Single edits to a minibinder against a Pooideae helical domain protein

The target was the bifunctional inhibitor/plant lipid transfer protein/seed storage helical domain-containing protein from Pooideae.

Target sequence: MGSTTGASLLRALLFASLFAGFAAHLAAGEKDCYDERDSVIRMCKWTIKKGSPYVIPDMPCRLEVRKVDMPCICRVLTAADERIISPEKLVRCSREAGVALPVGSKCGTYTIVAPAPPSAHA

Starting binder: MSLEEEIEKLFEELNEEEREFIESYVELAEHDPEWVLEVAKSPEEFEKLKEEAIQSYIKVKGEPQPFTQKIGELVVLIFKYIYEEYLKKKEKQ

In silico complex, binder last:
């Protein structure tokens, strides 16, 4: 009579993934938003990764960006992060998710610029 | 066959990248039930979810893939499952 607890491998797999991230985050209010940074990189991977064209953020990515401290994440990006993701794409992603970051501020090594003008140079 | 078993069966047919794409939807839905409730407001919202997941995956790959429609279907099935579990809990109050 214990078959209902063995629901499925899928359920255990999905909860294990969630618990690993949540347990670290729940330890304290995150001072430097490292867990939130890792979560955004994970949830927005397809939008912000290097080596491929920009892809507009999907619902999981947009909802995650709206829930986290994007200015904090921009401050804590590492060189290792920037080998995998593009800070320029991350800023664009954040803007498209509805969380604008100020022109002139930095996101990792990227200095945020105004959107390109239409029909630019040459 | 239960909805959960059908979801697991379809999930096992996916390759690693397809599973990774689906997992972001599941992770957020489990973490943020308000999103699930918004989708469950109407059949139209479920259809928007499906179409958005399909279009997002096409953009990720640059072109439609053999399993692209199945990815959209699976996302909707997962949301329905999570919503049904929410309703069961609410009915027991």
């Amino acid at each position: 009579m214990g078959s209902t607890t063995g629901a499925s491998l899928l359920r255990a797999l999905l909860f294990a993934s969630l618990f690993a991230g949540f347990a670290a985050h729940l330890a304290a209010g995150e001072k430097d938003c490292y867990d939130e940074r890792d979560s955004v990189i994970r949830m927005c991977k397809w939008t912000i990764k290097k080596g491929s064209p920009y892809v507009i953020p999907d619902m999981p990515c947009r909802l995650e960006v709206r829930k986290v401290d994007m200015p904090c994440i921009c401050r804590v990006l590492t060189a290792a992060d920037e080998r995998i993701i593009s800070p320029e794409k991350l800023v664009r992603c954040s803007r498209e998710a509805g969380v604008a970051l100020p022109v002139g501020s930095k996101c990792g090594t990227y200095t945020i610029v105004a959107p390109a003008p239409p029909s630019a140079h040459a | 066959m239960s909805l959960e078993e059908e979801i697991e069966k379809l999930f096992e047919e996916l390759n690693e990248e397809e599973r990774e794409f689906i997992e972001s939807y599941v992770e957020l839905a489990e973490h943020d039930p308000e999103w699930v409730l918004e989708v469950a407001k109407s059949p139209e919202e479920f259809e928007k979810l499906k179409e958005e997941a399909i279009q997002s995956y096409i953009k990720v790959k640059g072109e439609p893939q053999p399993f692209t429609q199945k990815i959209g279907e699976l996302v909707v099935l997962i949301f329905k499952y999570i919503y049904e579990e929410y309703l069961k809990k609410k009915e027991k109050q």

All structures and outcomes described here were computed predictions, and none was tested experimentally.

1. The starting binder was the first parent, and E27L replaced a helix 2 glutamate that formed a salt bridge with target R42 and lay against M43. The edit was predicted to impair binding severely. The candidate could not be placed on the target with confidence, so there were no new contacts to read, but losing the charge opposite R42 was a plausible cause.

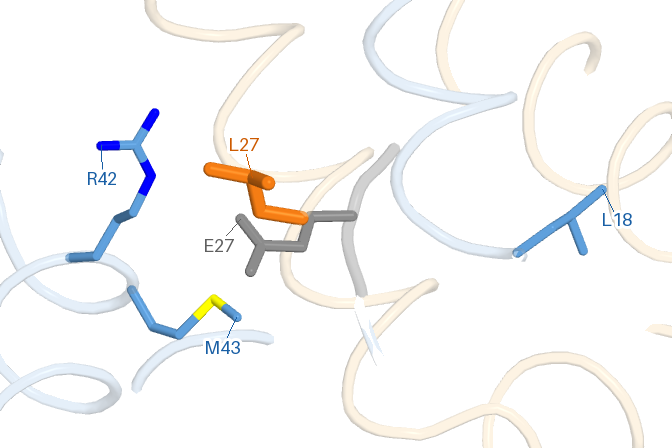
E27L, with the old side chain in gray, the new one in orange and target L18, R42 and M43 in blue. The close-ups each come from a single predicted structure, whose polar contacts are dashed; the text counts only contacts that most of the models share.

2. In helix 1, E4W replaced a glutamate that rested against target R11 and paired with its charge. Predicted binding was greatly impaired, and the parent stayed. No reliable pose emerged, leaving it open whether the lost salt bridge or the bulky indole was responsible.

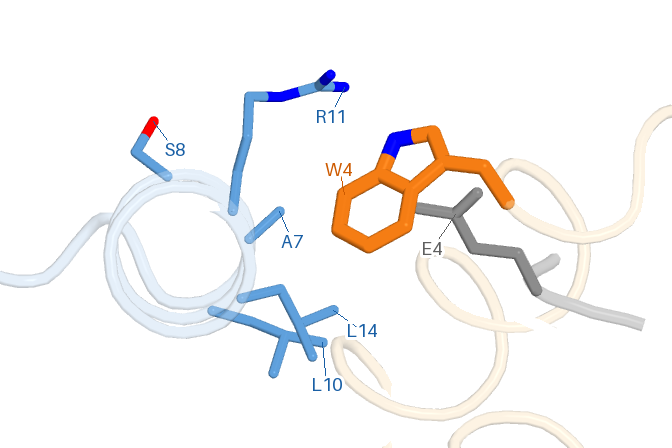
E4W beside target A7, S8, L10, R11 and L14.

3. K59Q changed a helix 4 lysine that only grazed target V55. This was predicted to improve binding greatly, and the candidate became the parent. Q59 packed against target V55 and I56 and hydrogen-bonded to the I56 backbone. Binder L28 also gained target M59, while binder W35 lost target P60. A neutral amide, able to donate and accept hydrogen bonds, probably suited this hydrophobic loop and its backbone better than a charged amine.

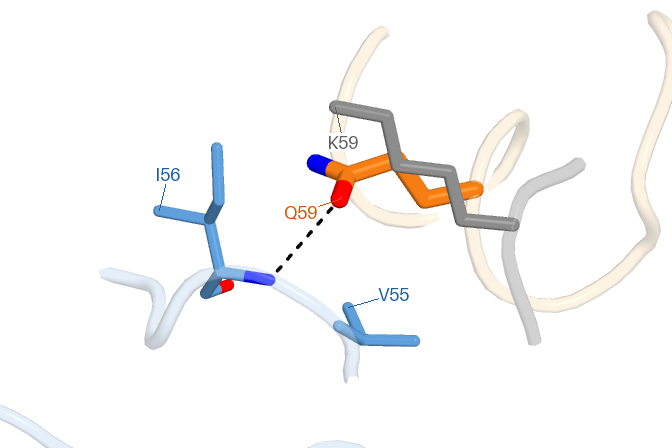
K59Q with target V55 and I56.

4. Next door, V60M replaced a valine nestled against target W46 and V55. The prediction was for badly impaired binding, and valine was retained. Without a trustworthy pose the reason remained a guess, but a long, flexible methionine may have fitted poorly where a compact, branched residue had sat.

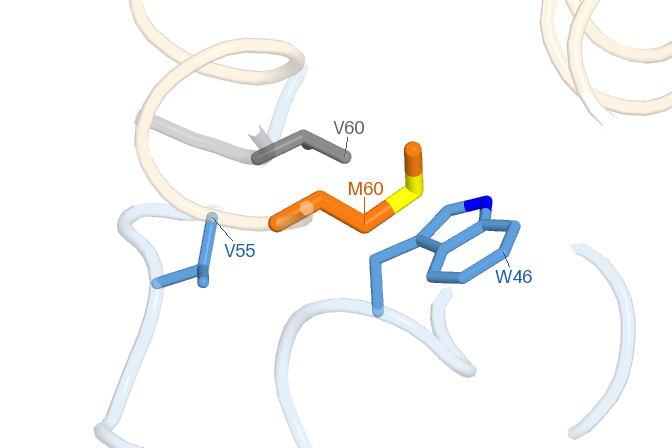
V60M with target W46 and V55.

5. K89Y altered a helix 5 lysine that had no persistent contact with the target. Predicted binding was essentially unchanged, and the edit was not carried forward. In a shifted pose, Y89 lay against target F19 and F22, binder E30 hydrogen-bonded to target S17, and binder P33 and Y81 met target F22 and L14, respectively. Extra contact with this N-terminal stretch was evidently not enough to help.

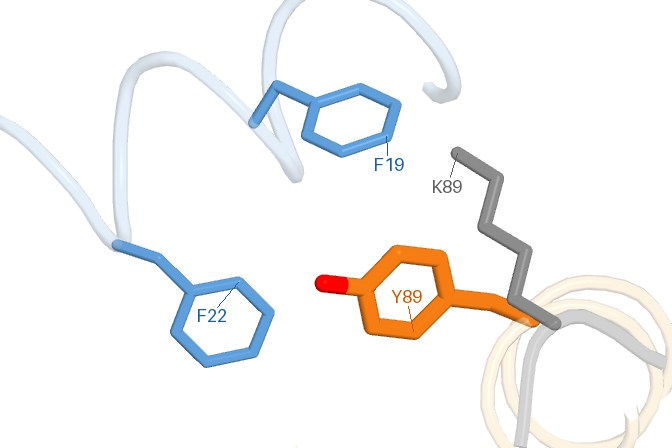
K89Y near target F19 and F22, with the old binder superimposed on the new pose.

6. L28F enlarged a helix 2 leucine seated on target M59, P60 and L63. It was predicted to impair binding sharply and was dropped. F28 kept target P60 and L63 and reached M43, E64 and K67, but left M59. As the pose moved, binder W35 regained target P60, while binder Y25 and V26 lost their packing with target D58 and L14. The rigid ring seemed too large to sit on this hydrophobic patch without displacing its neighbours.

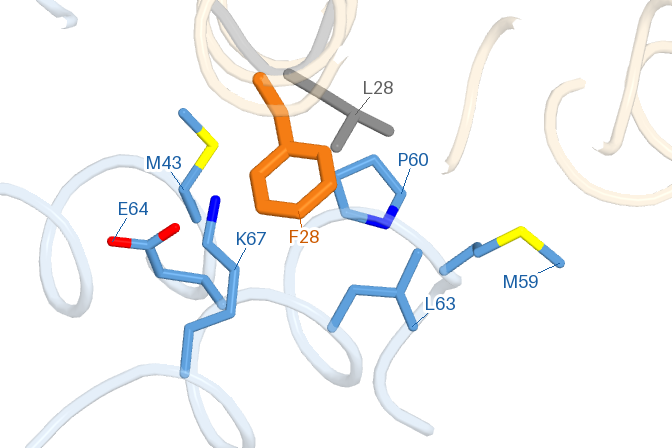
L28F among target M43, M59, P60, L63, E64 and K67.

7. I82Y replaced a helix 5 isoleucine with no consistent partner on the target. Binding was predicted to improve, and the parent now carried K59Q/I82Y. Y82 reached target L10 in a shifted pose, while binder F21 eased off target W46. The longer aromatic side chain may have spanned a gap that isoleucine could not, though the repositioning could also have contributed.

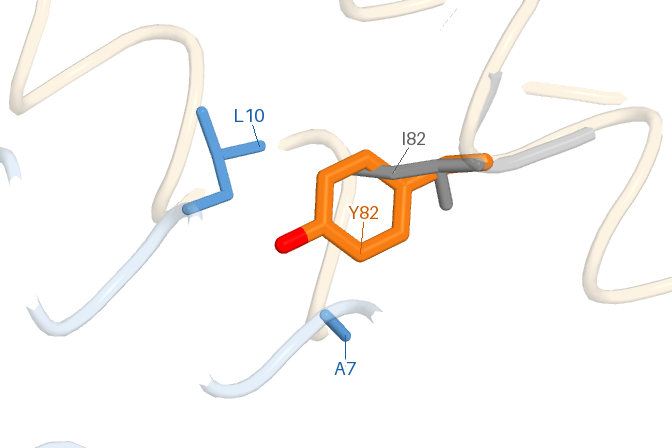
I82Y near target A7 and L10, with the old binder superimposed on the new pose.

8. Q59Y exchanged the glutamine that lay on target V55 and I56 and bonded to the I56 backbone. A large impairment of binding was predicted, so glutamine stayed. Y59 still touched both residues, and binder L49 picked up target M59, but the backbone hydrogen bond was gone. Lysine had lacked it too, suggesting that this bond was what set glutamine apart.

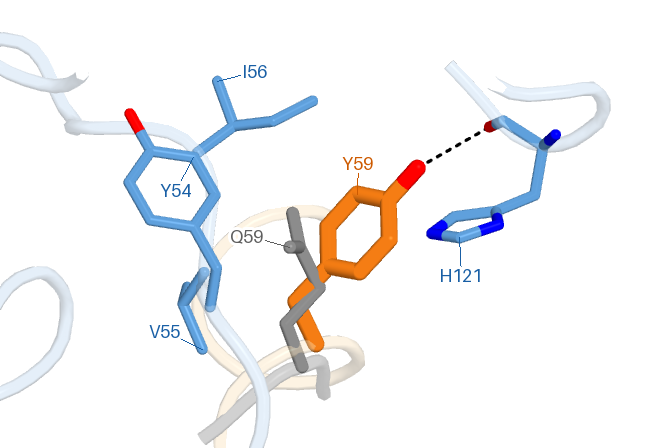
Q59Y with target Y54, V55, I56 and H121.

9. E27M returned to the glutamate that paired with target R42 and leaned on M43. The edit was predicted to impair binding and was not kept. M27 packed against target F22, R42 and M43 but could form no salt bridge. Taken with the leucine result, this suggested that hydrophobic contact was no substitute for a carboxylate here.

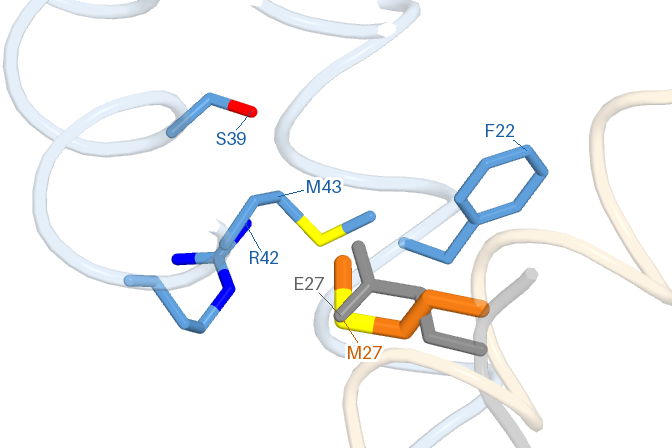
E27M with target F22, S39, R42 and M43.

10. Two turns earlier in helix 2, E20N replaced a glutamate salt-bridged to target K45. It made no appreciable difference to predicted binding, and the parent stood. N20 merely brushed target K45 and W46. This ion pair apparently contributed little, as often happens when water competes for surface charges.

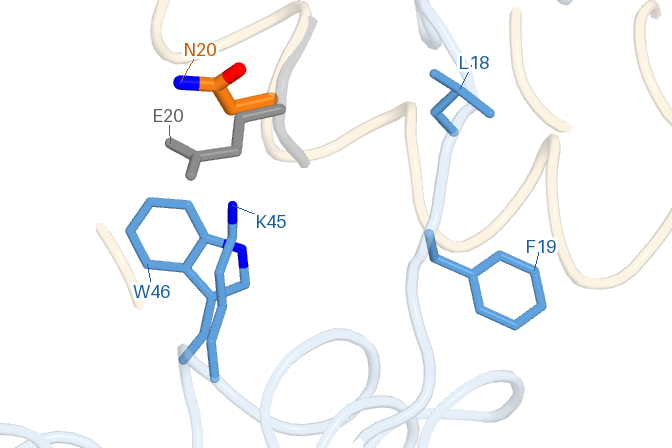
E20N with target L18, F19, K45 and W46.

11. In helix 3, W35Y changed a tryptophan resting on target M59 and L63. The candidate was predicted to improve binding, making W35Y/K59Q/I82Y the parent. Y35 kept both partners, and in the adjusted pose binder E52 gained a hydrogen bond to the target M59 backbone, while binder F11 lost target L13. The smaller ring may have let helix 4 settle more favourably while still covering the hydrophobic patch.

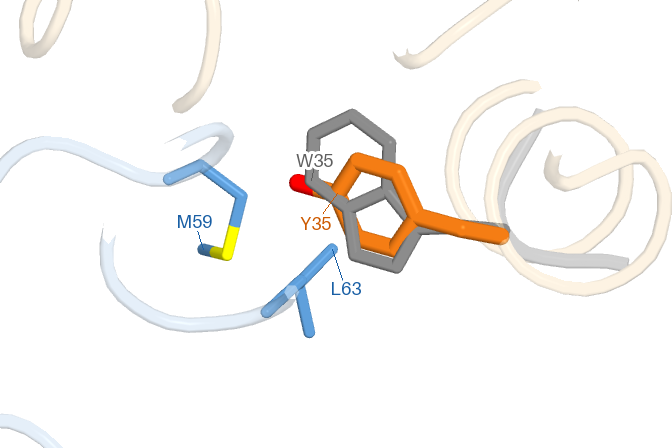
W35Y with target M59 and L63.

12. V60Y replaced the valine that, in this parent, packed against target W46. Binding was predicted to be heavily impaired, and the edit was discarded. Y60 contacted target W46, V55 and D58, hydrogen-bonding to both the side chain and backbone of D58. The binder moved, its I7 and F11 gaining target L10 and L14, but its E52 and Q59 losing their packing on target D58 and I56. The new bonds probably did not repay the disturbance to helix 4.

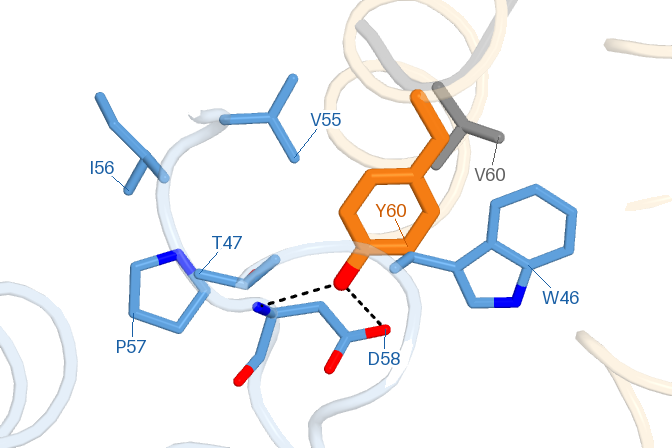
V60Y near target W46, V55 and D58, with the old binder superimposed on the new pose.

13. V60F put phenylalanine in place of the same valine against target W46. This too was predicted to impair binding greatly, leaving the parent as it was. F60 still touched W46, but the pose shifted and target D58 lost its hydrogen bond with binder Y25 and its packing with binder Y25 and E52. Having no hydroxyl, phenylalanine pointed to size as the problem it shared with tyrosine and methionine.

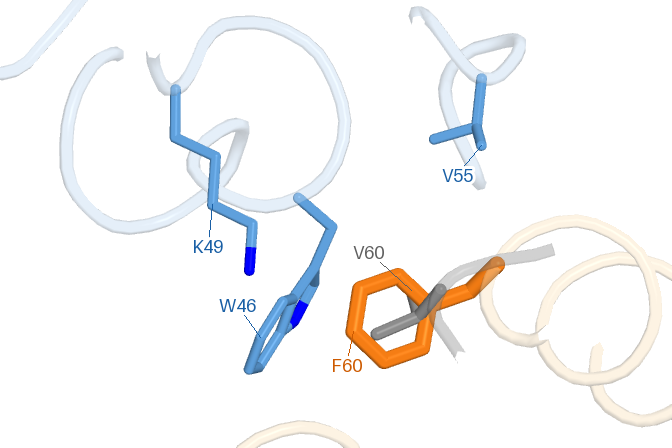
V60F with target W46, K49 and V55.

14. V60A trimmed that valine beside target W46 to a methyl side chain. Severely impaired binding was predicted, and valine remained. A60 kept contact with W46, yet the binder shifted, bringing its F11 onto target L14 and F15 and its E23 onto F15, while its E52 came off target D58. With both larger and smaller residues faring badly, valine looked like a spacer that set how helix 4 sat.

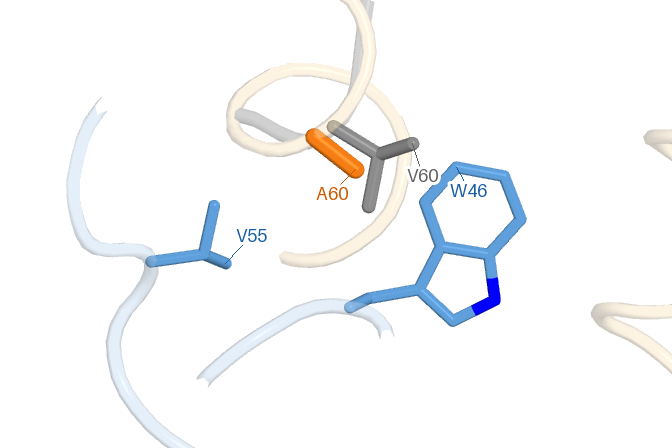
V60A near target W46 and V55, with the old binder superimposed on the new pose.

15. S56K lengthened a helix 4 serine in glancing contact with target V55 and D58. The edit was predicted to impair binding by a wide margin and was set aside. K56 packed against both residues, salt-bridged to D58, and hydrogen-bonded to target T47 and the I56 backbone. In the altered pose, however, binder Q59 lost both its bond and its packing with I56. Lysine appeared to compete with glutamine for the same piece of loop.

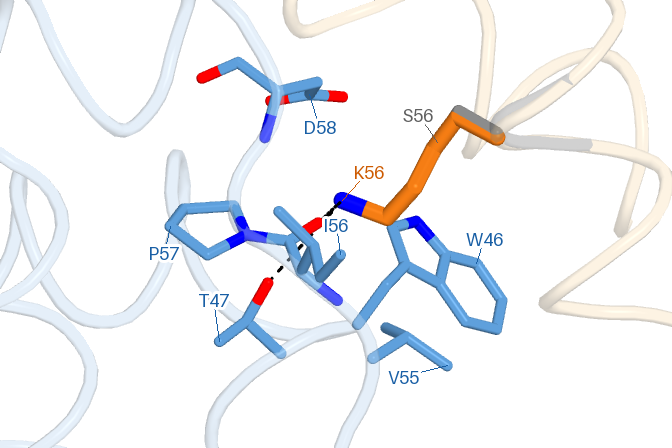
S56K near target T47, V55, I56 and D58, with the old binder superimposed on the new pose.

16. E52Y replaced a helix 4 glutamate that lay against target D58, bonded to the M59 backbone and formed a salt bridge with R62. Predicted binding was strongly impaired, so glutamate was kept. Y52 packed against target D58 and M59 and preserved the backbone bond, but not the salt bridge. The pose changed, with binder Y25 losing its packing on target D58 and binder Q59 on target V55 and I56. Both lost charge and added bulk may have mattered.

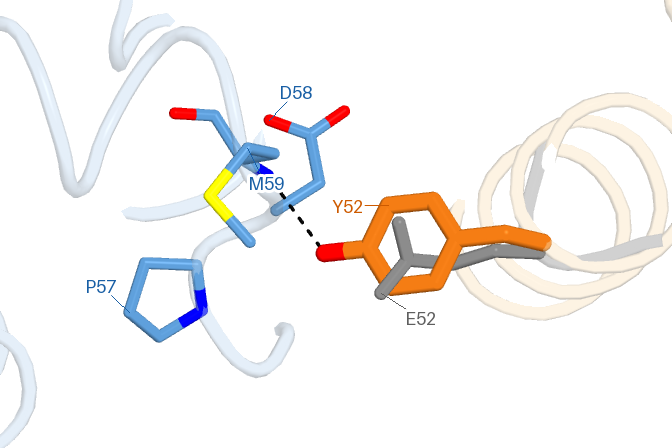
E52Y near target P57, D58 and M59, with the old binder superimposed on the new pose.

17. S56W revisited the serine that skimmed target V55 and D58. The prediction was again a large impairment of binding, and serine stayed. W56 lay against target W46 and D58 and bonded to the I56 backbone, but the binder shifted, its Y25 and E52 lost their packing with D58, and the Y25 hydrogen bond broke. Like lysine, tryptophan probably needed more room than the parent's pose allowed.

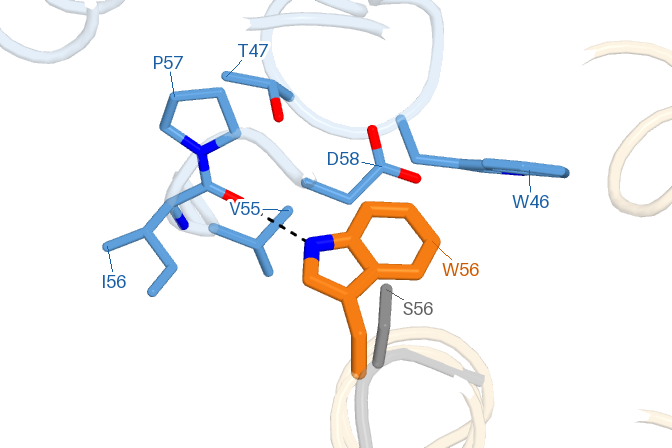
S56W near target W46, I56 and D58, with the old binder superimposed on the new pose.

18. F21R changed a helix 2 phenylalanine that was only lightly in touch with target W46 and D58. It was predicted to impair binding greatly and was not adopted. R21 packed against W46 and salt-bridged to D58, which lost its hydrogen bond with binder Y25. The shifted pose also brought binder E8 to target A7 and binder F11 to target L9 and L13. Arginine may have drawn D58 away from a more useful partner.

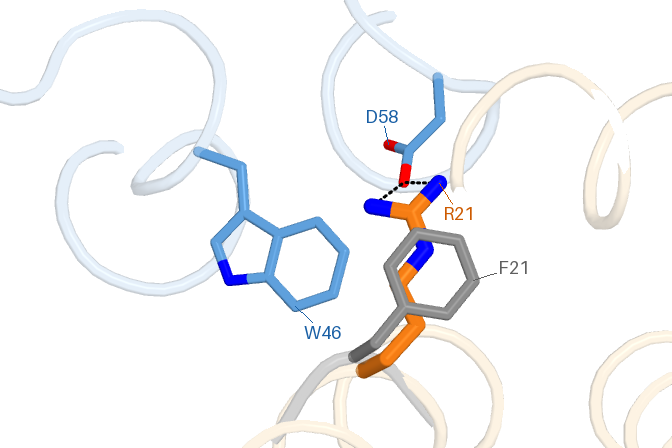
F21R with target W46 and D58.

The best design overall was candidate 11, W35Y/K59Q/I82Y, whose edits together were predicted to improve binding greatly over the start and whose interface was modelled with confidence.

Final binder: MSLEEEIEKLFEELNEEEREFIESYVELAEHDPEYVLEVAKSPEEFEKLKEEAIQSYIQVKGEPQPFTQKIGELVVLIFKYYYEEYLKKKEKQ

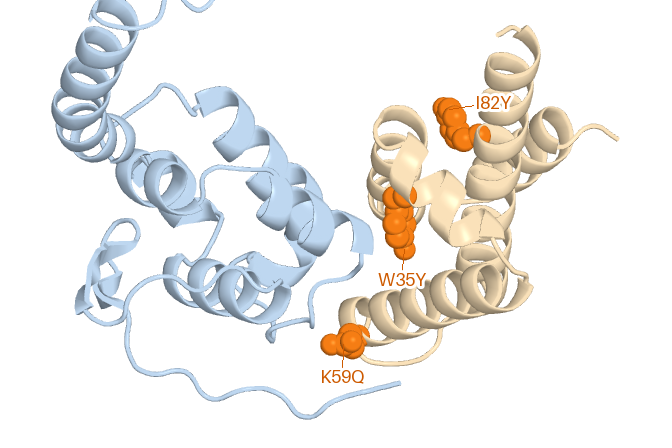
The whole final complex, with the target in pale blue, the binder in pale orange and the side chains of W35Y/K59Q/I82Y as orange spheres.

The predictions favoured a binder that covered target M59, P60 and L63 with moderately sized side chains, leucine at binder position 28 and tyrosine at 35, and held the neighbouring loop through specific hydrogen bonds. Binder Q59 to the target I56 backbone had the strongest support, accompanied by binder Y25 to target D58 and binder E52 to the target M59 backbone. Glutamate was preferred at binder positions 27 and 52, opposite target R42 and R62, whereas the charge at 20 was dispensable. Around target W46 and the loop, the preferred binder residues were a compact valine at 60, a small serine at 56 and phenylalanine over arginine at 21.

Binder E4 and Y82 were also favoured, although neither was among the main contacts of the final model. Binder E17, S24 and D32 did touch the target but were never varied. The chief things to avoid were hydrophobic replacements for the arginine-paired glutamates, extra bulk at binder positions 28 and 56, and a change of size in either direction at 60. New contacts were often predicted to be a poor trade when they loosened the binder's hold on target I56 and D58.